The target was an Asp23/Gls24 family envelope stress response protein from Eubacteriales.

Target sequence: MEPKNNKATGSMKISEEVVATIVKSVLSEIEGVHSLATRPVAPSEMLMKNASLKPITIYLSADVAAIDICVNLCFGVKLKSIAEQIQQKVKDTVQDMTGIAVSKVNVFVAGAKPKEQA

Starting nanobody, numbered sequentially along the chain: QVQLQESGGGLVQAGGSLRLSCTTSGLTSRINEISWFRQAPGEEREFVGAIVRIIGLTDYADSVKGRFTISRDNAKNTFYLQMNSLKTEDTAVYYCAAGRLIGLTSPEDYRYWGQGTQVTVSS

Folding the sequences together gives this model.
């Protein structure tokens, strides 16, 4: 594994990729989350040097992270409830595992999908 | 009661390979990282590598990158350190340790420790 050294934290080199992998693990355990989704890049975002198509984007600054997550939800879930659950669980887990403060978790819902056959 | 037990140490020729095991019991959900440290005679304990328990990501000290690999067997509650291309400077007592925060490399950041297993690399 090769950690990126773009943004150092106060404890050690916790890279954006490490945090994103933690977030993926958390999302896989939340009932009602179907899959990760890429969000469309708006024309104004295409002109920005930080435009991102990734389902999970981590913005690290000092010892604080902001996290953007784009998902498809399972059909039939309560949107507000599942979004709040994602926000709380992602924040709690990232802070517990890394010691990095999480200032916000933005959840973007790309769509709804039926549950897959087991 | 968190317990860690290393095994697999021994004598090996330079250039050889050895696999250490860290058998764990009682790991709580708050334990997120299993790490390997080593201590050569007259030196302080040195970080070797770590594995993040729930996601399987690994990190290594520069001195061992490309030669050592950490893996796990969740069914056996066991973590492994595969050591290849061993050098005489790898001679040390190897310890496994467990902690809450990931990405930390200092021995004082880890609460739980095994007893250690001796690895001796002869020239």
């Amino acid at each position: 594994m090769e950690p990126k050294n773009n943004k150092a934290t106060g404890s050690m080199k916790i890279s954006e990729e490490v945090v994103a992998t933690i977030v993926k693990s958390v999302l896989s355990e939340i009932e009602g989350v179907h899959s990760l989704a890429t969000r469309p890049v708006a024309p104004s975002e295409m002109l920005m040097k930080n435009a991102s198509l990734k389902p999970i984007t981590i913005y690290l600054s000092a010892d604080v992270a902001a996290i953007d997550i784009c998902v498809n939800l399972c059909f039939g879930v309560k949107l507000k409830s599942i979004a709040e659950q994602i926000q709380q669980k992602v924040k709690d887990t990232v802070q517990d595992m890394t010691g990095i403060a999480v200032s916000k978790v933005n959840v973007f819902v790309a769509g709804a999908k039926p549950k897959e056959q087991a | 009661q968190v317990q860690l037990q290393e095994s697999g140490g021994g004598l090996v020729q330079a250039g050889g390979s050895l696999r250490l095991s860290c058998t764990t019991s009682g790991l709580t959900s708050r334990i997120n990282e299993i790490s390997w440290f080593r201590q050569a005679p007259g030196e302080e304990r040195e970080f070797v590598g770590a594995i993040v328990r729930i996601i399987g990501l690994t990190d290594y000290a520069d001195s061992v990158k490309g030669r050592f690999t950490i893996s796990r067997d969740n069914a056996k509650n066991t973590f492994y350190l595969q050591m290849n291309s061993l050098k005489t400077e790898d001679t040390a007592v190897y310890y496994c340790a467990a902690g809450r925060l990931i990405g930390l490399t200092s021995p004082e950041d880890y609460r739980y420790w095994g007893q250690g297993t001796q690895v001796t690399v002869s020239s």

All structures and changes in binding were predicted, not measured.

## Mutant 1

Binder Thr105, a CDR3 residue with no stable target contact, was changed to Asn. Against the target, the Asn105 form was predicted to perform worse than the starting nanobody, which remained the incumbent. The mutant could not be placed reliably on the target, and no lost contact explained why.

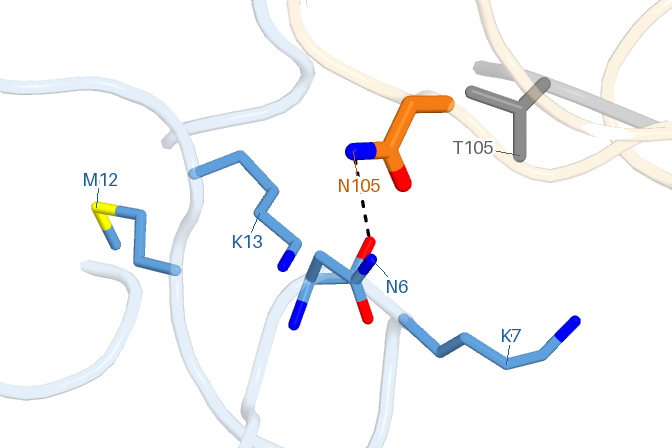
Thr105 to Asn near target Asn6, Lys7, Met12 and Lys13, with the old side chain gray, the new one orange and target residues blue. Here and below, any dashes link polar atoms that lie close in one sampled model; only those that persist from model to model count as bonds in the text.

## Mutant 2

Val52 to Ile in CDR2 was paired with Gly103 to Phe in CDR3. The valine had grazed target Met97, and the glycine target Met12 and Ile14. Predicted binding strength was higher than for the incumbent, and both mutations were carried forward.

Ile52 still only grazed Met97, and binder Ile102 lost contact with target Thr98, but Phe103 lay against target Met12, Lys13, Ile14 and Val18. An aromatic ring covering this largely hydrophobic patch was the likelier source of the gain, although neither mutation was tested alone.

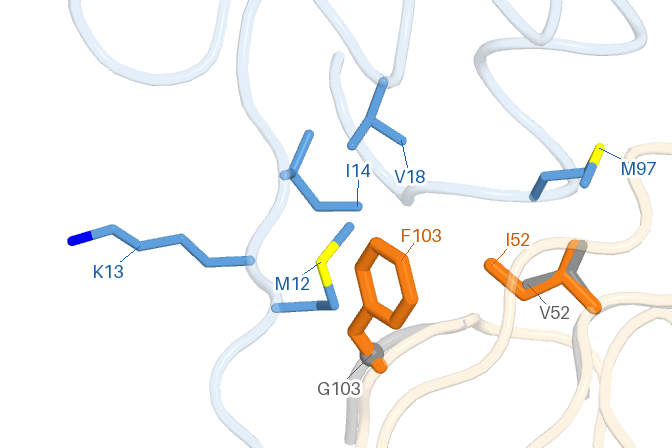
Gly103 to Phe and Val52 to Ile with target Met12, Lys13, Ile14, Val18 and Met97, the old binder overlaid on the new pose.

## Mutant 3

Asp59 in CDR2 was changed to Pro. The aspartate had rested against target Gly10, Ser11 and Met12, hydrogen bonding to the Ser11 side chain and the backbone of Ser11 and Met12. With this mutation, computed affinity was roughly preserved, and the incumbent stayed.

Pro59 touched only Met12, but the pose shifted. New packing of binder Arg30, Phe47 and Ile102 against target Asp96, Met12 and Thr98, respectively, may have offset the lost hydrogen bonds.

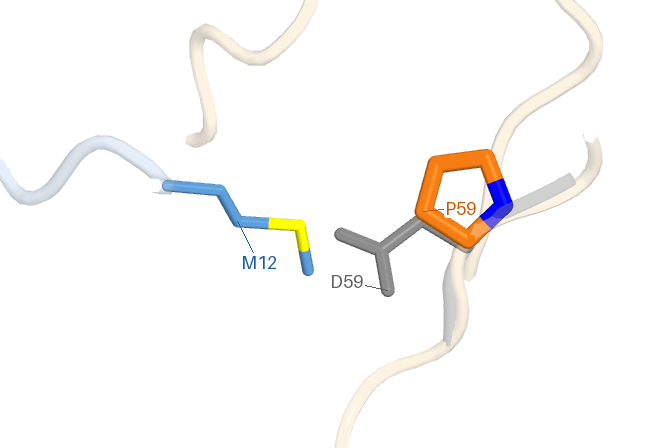
Asp59 to Pro beside target Met12, the old binder overlaid on the new pose.

## Mutant 4

This mutant combined Ile55 to Leu, Arg100 to Lys and Ile102 to Ser. Ile55 had contacted target Thr21 and Ile22, while Arg100 formed a salt bridge and hydrogen bond with target Asp96. Ile102 had sat against target Ile14 and Met97, with a backbone hydrogen bond to the latter.

Modelled association was strongly disfavored relative to the incumbent, and no dependable pose emerged. Putting a small polar serine at a hydrophobic contact was one plausible cause.

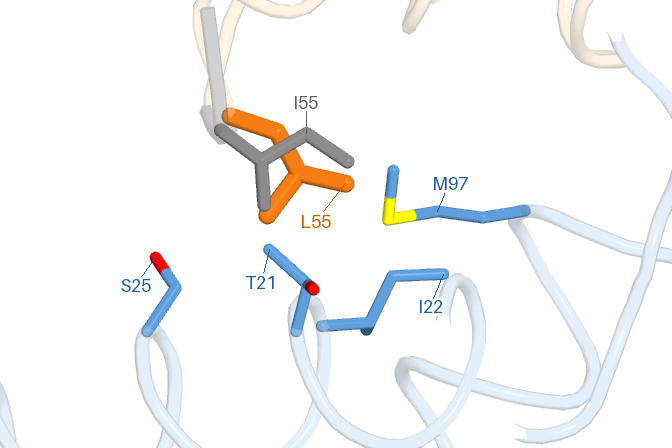
Ile55 to Leu near target Thr21, Ile22, Ser25 and Met97, the mutant overlaid on the earlier pose.

## Mutant 5

Asn32 to Leu in CDR1 came with Ile55 to Ser and Ile102 to Glu. Asn32 had hydrogen bonded to target Asp96 and touched Met97, and the isoleucines made the contacts just described. The predicted verdict on binding was very unfavorable.

The complex had no well-defined arrangement. Losing both isoleucines probably removed important nonpolar packing, and glutamate would be costly to bury, but the effects could not be separated.

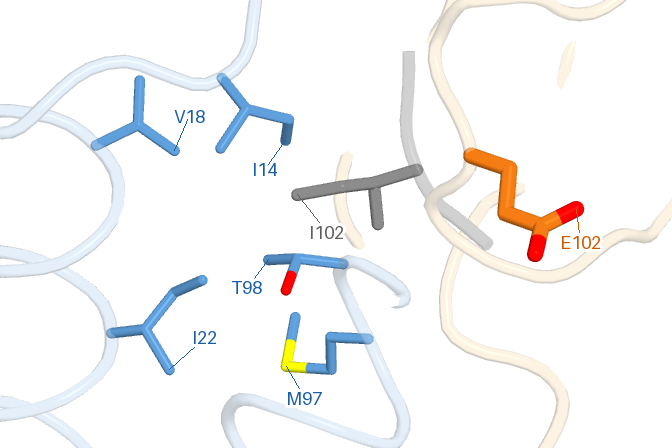
Ile102 to Glu near target Ile14, Val18, Ile22, Met97 and Thr98, the mutant overlaid on the earlier pose.

## Mutant 6

Thr58 to Arg, Phe103 to Leu and Thr105 to Val were made together. In the incumbent, Thr58 brushed target Met12, Phe103 covered the patch around target Ile14, and Thr105 touched target Thr9. As a result of these mutations, much of the predicted affinity was lost. The mutant's placement was uncertain; leucine may have replaced the ring poorly, though either threonine could also have mattered.

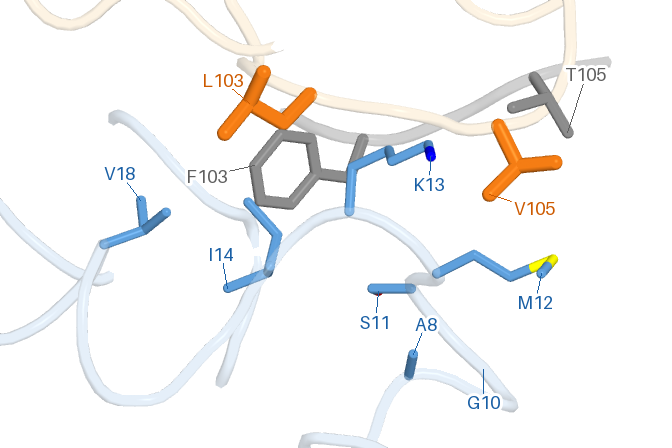
Phe103 to Leu and Thr105 to Val near target Ala8, Gly10 through Ile14, and Val18.

## Mutant 7

Leu101, which lay against target Thr98 from CDR3, was changed to Met. The Met101 form was predicted to perform far worse than the incumbent. No trustworthy pose was found, and the contacts did not explain so large a penalty for a conservative exchange.

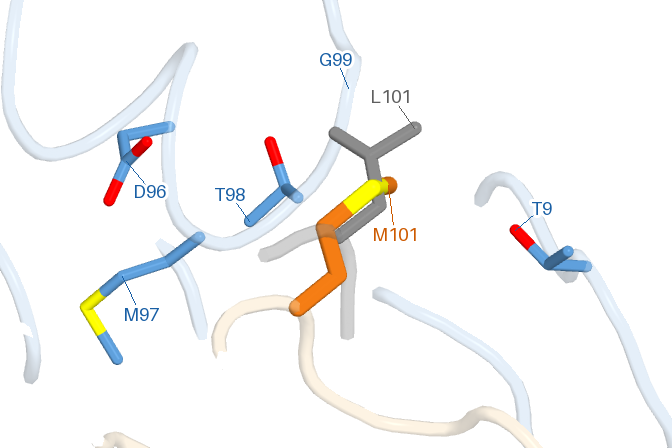
Leu101 to Met near target Thr9 and Asp96 through Gly99.

## Mutant 8

Phe103 to Asp replaced the ring that met target Met12, Lys13, Ile14 and Val18. Computed binding strength seemed far lower than for the incumbent, and the binding mode was unresolved. Despite the nearby lysine, this patch apparently suited a large nonpolar group much better than a short, charged one that prefers water.

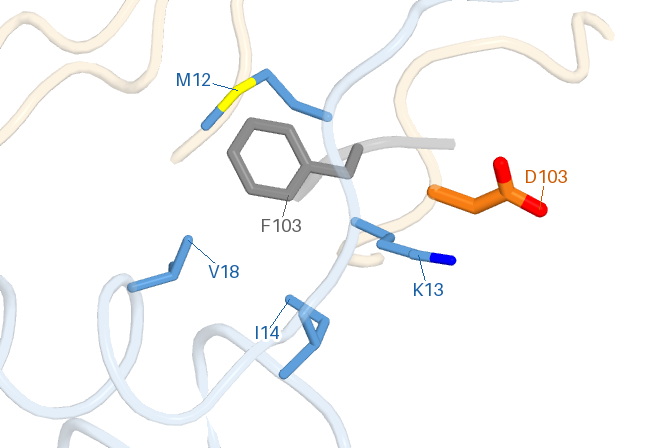
Phe103 to Asp with target Met12, Lys13, Ile14 and Val18, the mutant overlaid on the earlier pose.

## Mutant 9

Asp59 to Asn and Arg100 to Gln put neutral amides in place of the residues bonded to the target's Ser11 loop and Asp96, respectively. Where these mutations were made, predicted affinity slipped.

Asn59 retained only contact with target Met12, and Gln100 kept the hydrogen bond to the Asp96 backbone without the salt bridge. Binder Asn32 also lost its bond to Asp96. New backbone bonds from binder Phe103 and Thr105 to target Met12 and Gly10 apparently could not compensate, suggesting that at least one charge was useful.

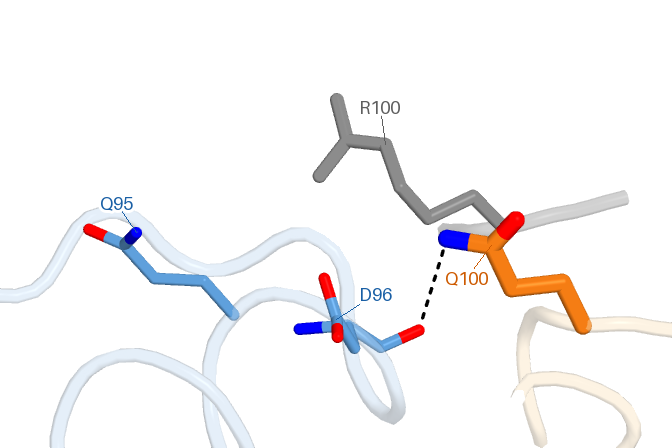
Arg100 to Gln beside target Gln95 and Asp96.

## Mutant 10

Asn32 to His, Leu101 to His and Phe103 to Gly altered the residues facing target Asp96 and Met97, Thr98, and the Ile14 patch, respectively. For this binder, predicted association was disfavored relative to the incumbent.

In a shifted pose, both histidines hydrogen bonded to target Asp96, while binder Arg100 lost its hydrogen bond and packing there. Gly103 scarcely reached target Met12, so the missing ring was a likely contributor.

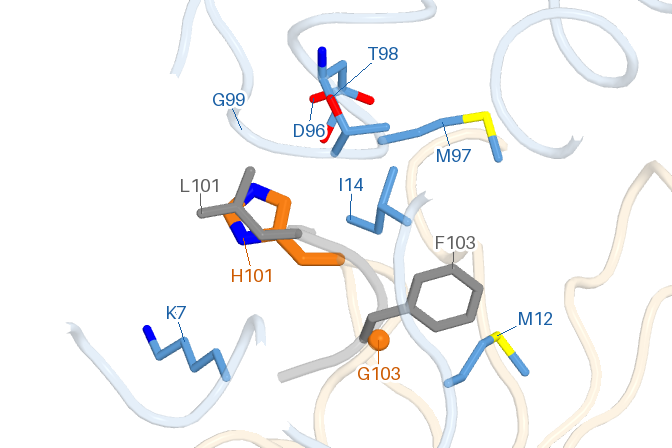
Leu101 to His and Phe103 to Gly near target Lys7, Met12, Ile14 and Asp96 through Gly99.

## Mutant 11

Ile54 in CDR2, which had leaned on target Met97, was changed to Arg. The computed verdict on binding was favorable, and this mutant became the incumbent.

Arg54 kept the Met97 contact, reached target Thr93, hydrogen bonded to target Ser25 and formed a salt bridge with target Glu29. Arginine probably suited the site because its hydrocarbon stem preserved packing while its charged tip found polar partners farther out.

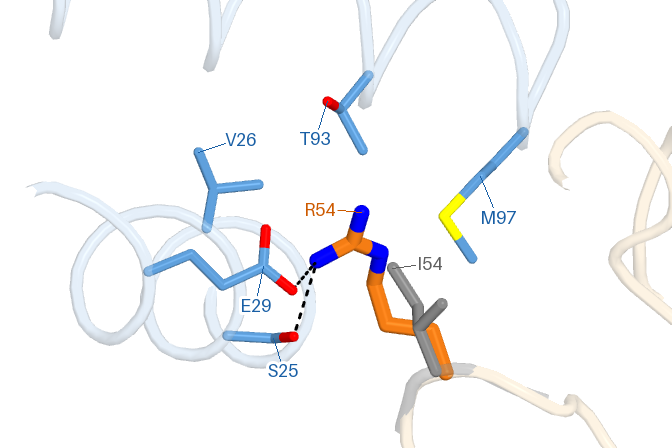
Ile54 to Arg among target Ser25, Val26, Glu29, Thr93 and Met97.

## Mutant 12

Leu57 in CDR2, in light contact with target Val18, was changed to Asn. As a result, predicted affinity was lost relative to the incumbent.

Asn57 skimmed target Val18 and Thr21. Binder framework residues Glu46 and Phe47 lost contacts along target Ala8 to Gly10, while binder Phe47, Phe103 and Thr105 gained others with target Met12 or Gly10. This rearrangement may have cost more than the local change.

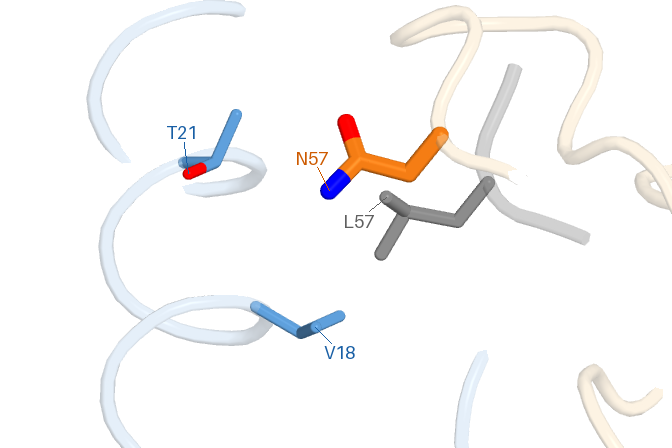
Leu57 to Asn beside target Val18 and Thr21.

## Mutant 13

Asn32 to His was tested alone, replacing the amide that bonded to target Asp96 and touched Met97. The His32 form was predicted to perform on a par with the incumbent and was not adopted. Histidine reproduced both interactions, which probably explained the tolerance, although binder Arg100 lost its packing against Asp96.

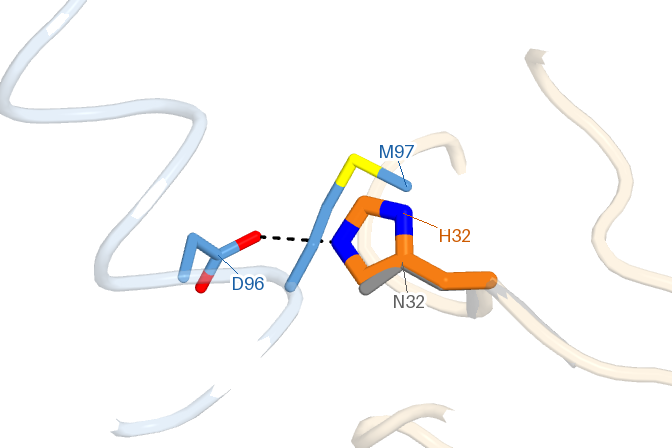
Asn32 to His beside target Asp96 and Met97.

## Mutant 14

Asn32 to Leu was combined with Leu101 to Lys and Asp109 to Thr. Asn32 had engaged target Asp96 and Met97, Leu101 had met target Thr98, and Asp109 in CDR3 had no lasting partner on the target. Computed association was heavily disfavored relative to the incumbent, with no reliable pose. Leucine's side chain could not hydrogen bond to Asp96, one possible cause among several.

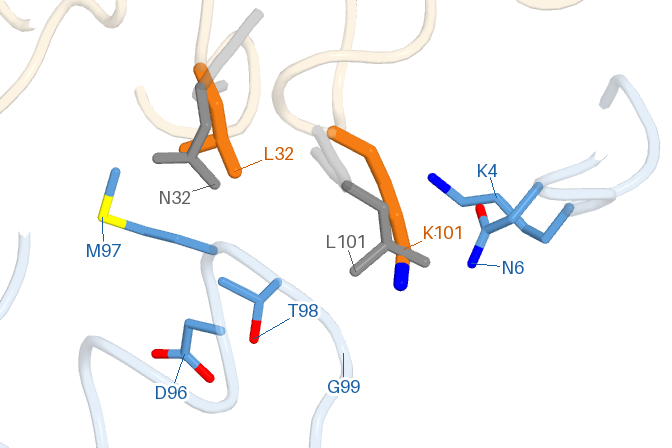
Asn32 to Leu and Leu101 to Lys near target Lys4, Asn6 and Asp96 through Gly99.

## Mutant 15

Asn32 to His and Leu101 to Arg, again facing target Asp96 to Thr98, came with Leu104 to Ala at a CDR3 position lacking stable target contact. Predicted binding strength was higher than for the incumbent, and all three were carried forward.

Arg101 lay along target Thr98 and Gly99 and hydrogen bonded to the Asp96 backbone, a bond that binder Arg100 gave up. His32 kept asparagine's interactions and added packing against Asp96, while Ala104 stayed out of contact. Since His32 alone had been neutral, arginine's longer reach was a plausible explanation, though it was not isolated.

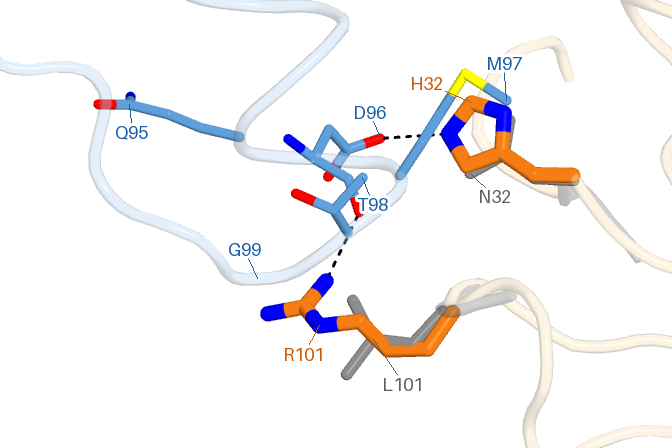
Leu101 to Arg and Asn32 to His beside target Gln95 through Gly99.

## Mutant 16

Asp59 to Gln, Arg101 to Gln and Ile102 to Met changed the residues holding the target's Ser11 loop, its Asp96 to Gly99 stretch, and its Ile14 and Met97, respectively. With these mutations, modelled affinity fell sharply.

All three positions lost their hydrogen bonds. Gln59 touched only target Met12, Gln101 made glancing contacts, and the framework's hold on target Ala8 to Gly10 loosened. Met102 additionally reached target Ile22 and Thr98, but wider packing apparently could not repay those losses.

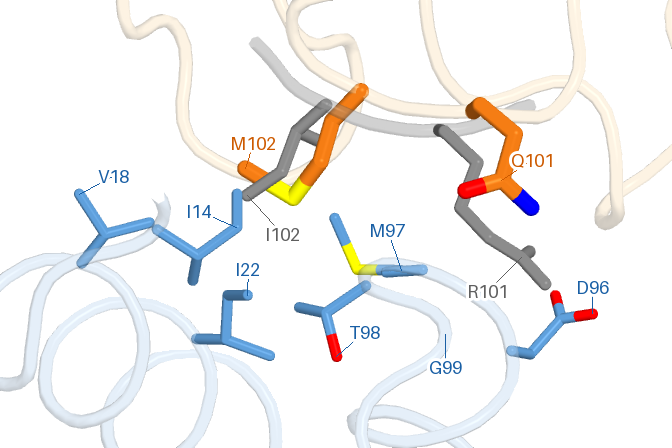
Ile102 to Met and Arg101 to Gln near target Ile14, Val18, Ile22 and Asp96 through Gly99.

## Mutant 17

Leu57 to Asn was made in the newer incumbent, where leucine still just brushed target Val18. The predicted verdict on binding was unfavorable.

Asn57 kept that faint contact and binder Ile102 gained one with target Thr98, but binder Glu46 and Phe47 again lost contacts along target Ala8 to Gly10. The repetition suggested that Leu57 indirectly supported this part of the interface.

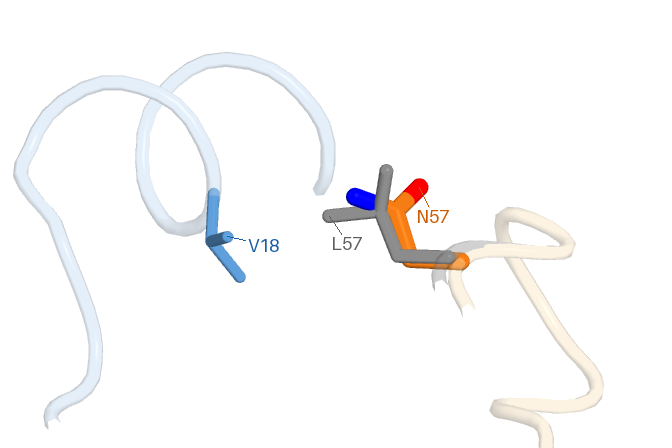
Leu57 to Asn beside target Val18.

## The resulting design

Mutant 15 was the best overall, with far better predicted binding than the start and a moderately confident modelled interface. It carried Asn32 to His, Val52 to Ile, Ile54 to Arg, Leu101 to Arg, Gly103 to Phe and Leu104 to Ala.

Final sequence: QVQLQESGGGLVQAGGSLRLSCTTSGLTSRIHEISWFRQAPGEEREFVGAIIRRIGLTDYADSVKGRFTISRDNAKNTFYLQMNSLKTEDTAVYYCAAGRRIFATSPEDYRYWGQGTQVTVSS

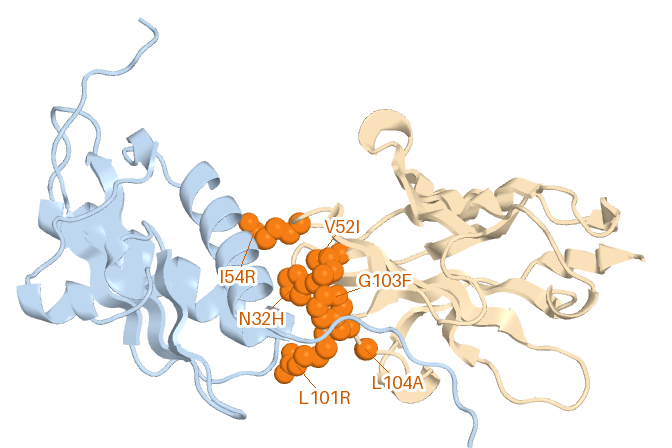
The whole final complex, with the target pale blue, the binder pale orange and side chains that differ from the start as orange spheres.

The predictions favored a hydrophobic center: an aromatic ring at binder position 103 over target Met12, Ile14 and Val18, with Ile102 against target Ile14 and Met97, and Ile55 against target Thr21 and Ile22.

Around it, they favored polar side chains with specific partners. Binder Arg54 reached target Ser25 and Glu29, and binder Asp59 bonded to the target's Ser11 loop, although proline was tolerated there. Target Asp96 was served by binder Arg30, Arg100, Arg101 and either His or Asn at position 32.

The clearest things to avoid, each predicted to weaken binding on its own, were Asp at binder position 103, Met at 101, and Asn at 57 or 105. Combined mutants also cautioned against polar replacements for Ile55 and Ile102, leucine at 32, and neutralizing Asp59 and Arg100 together.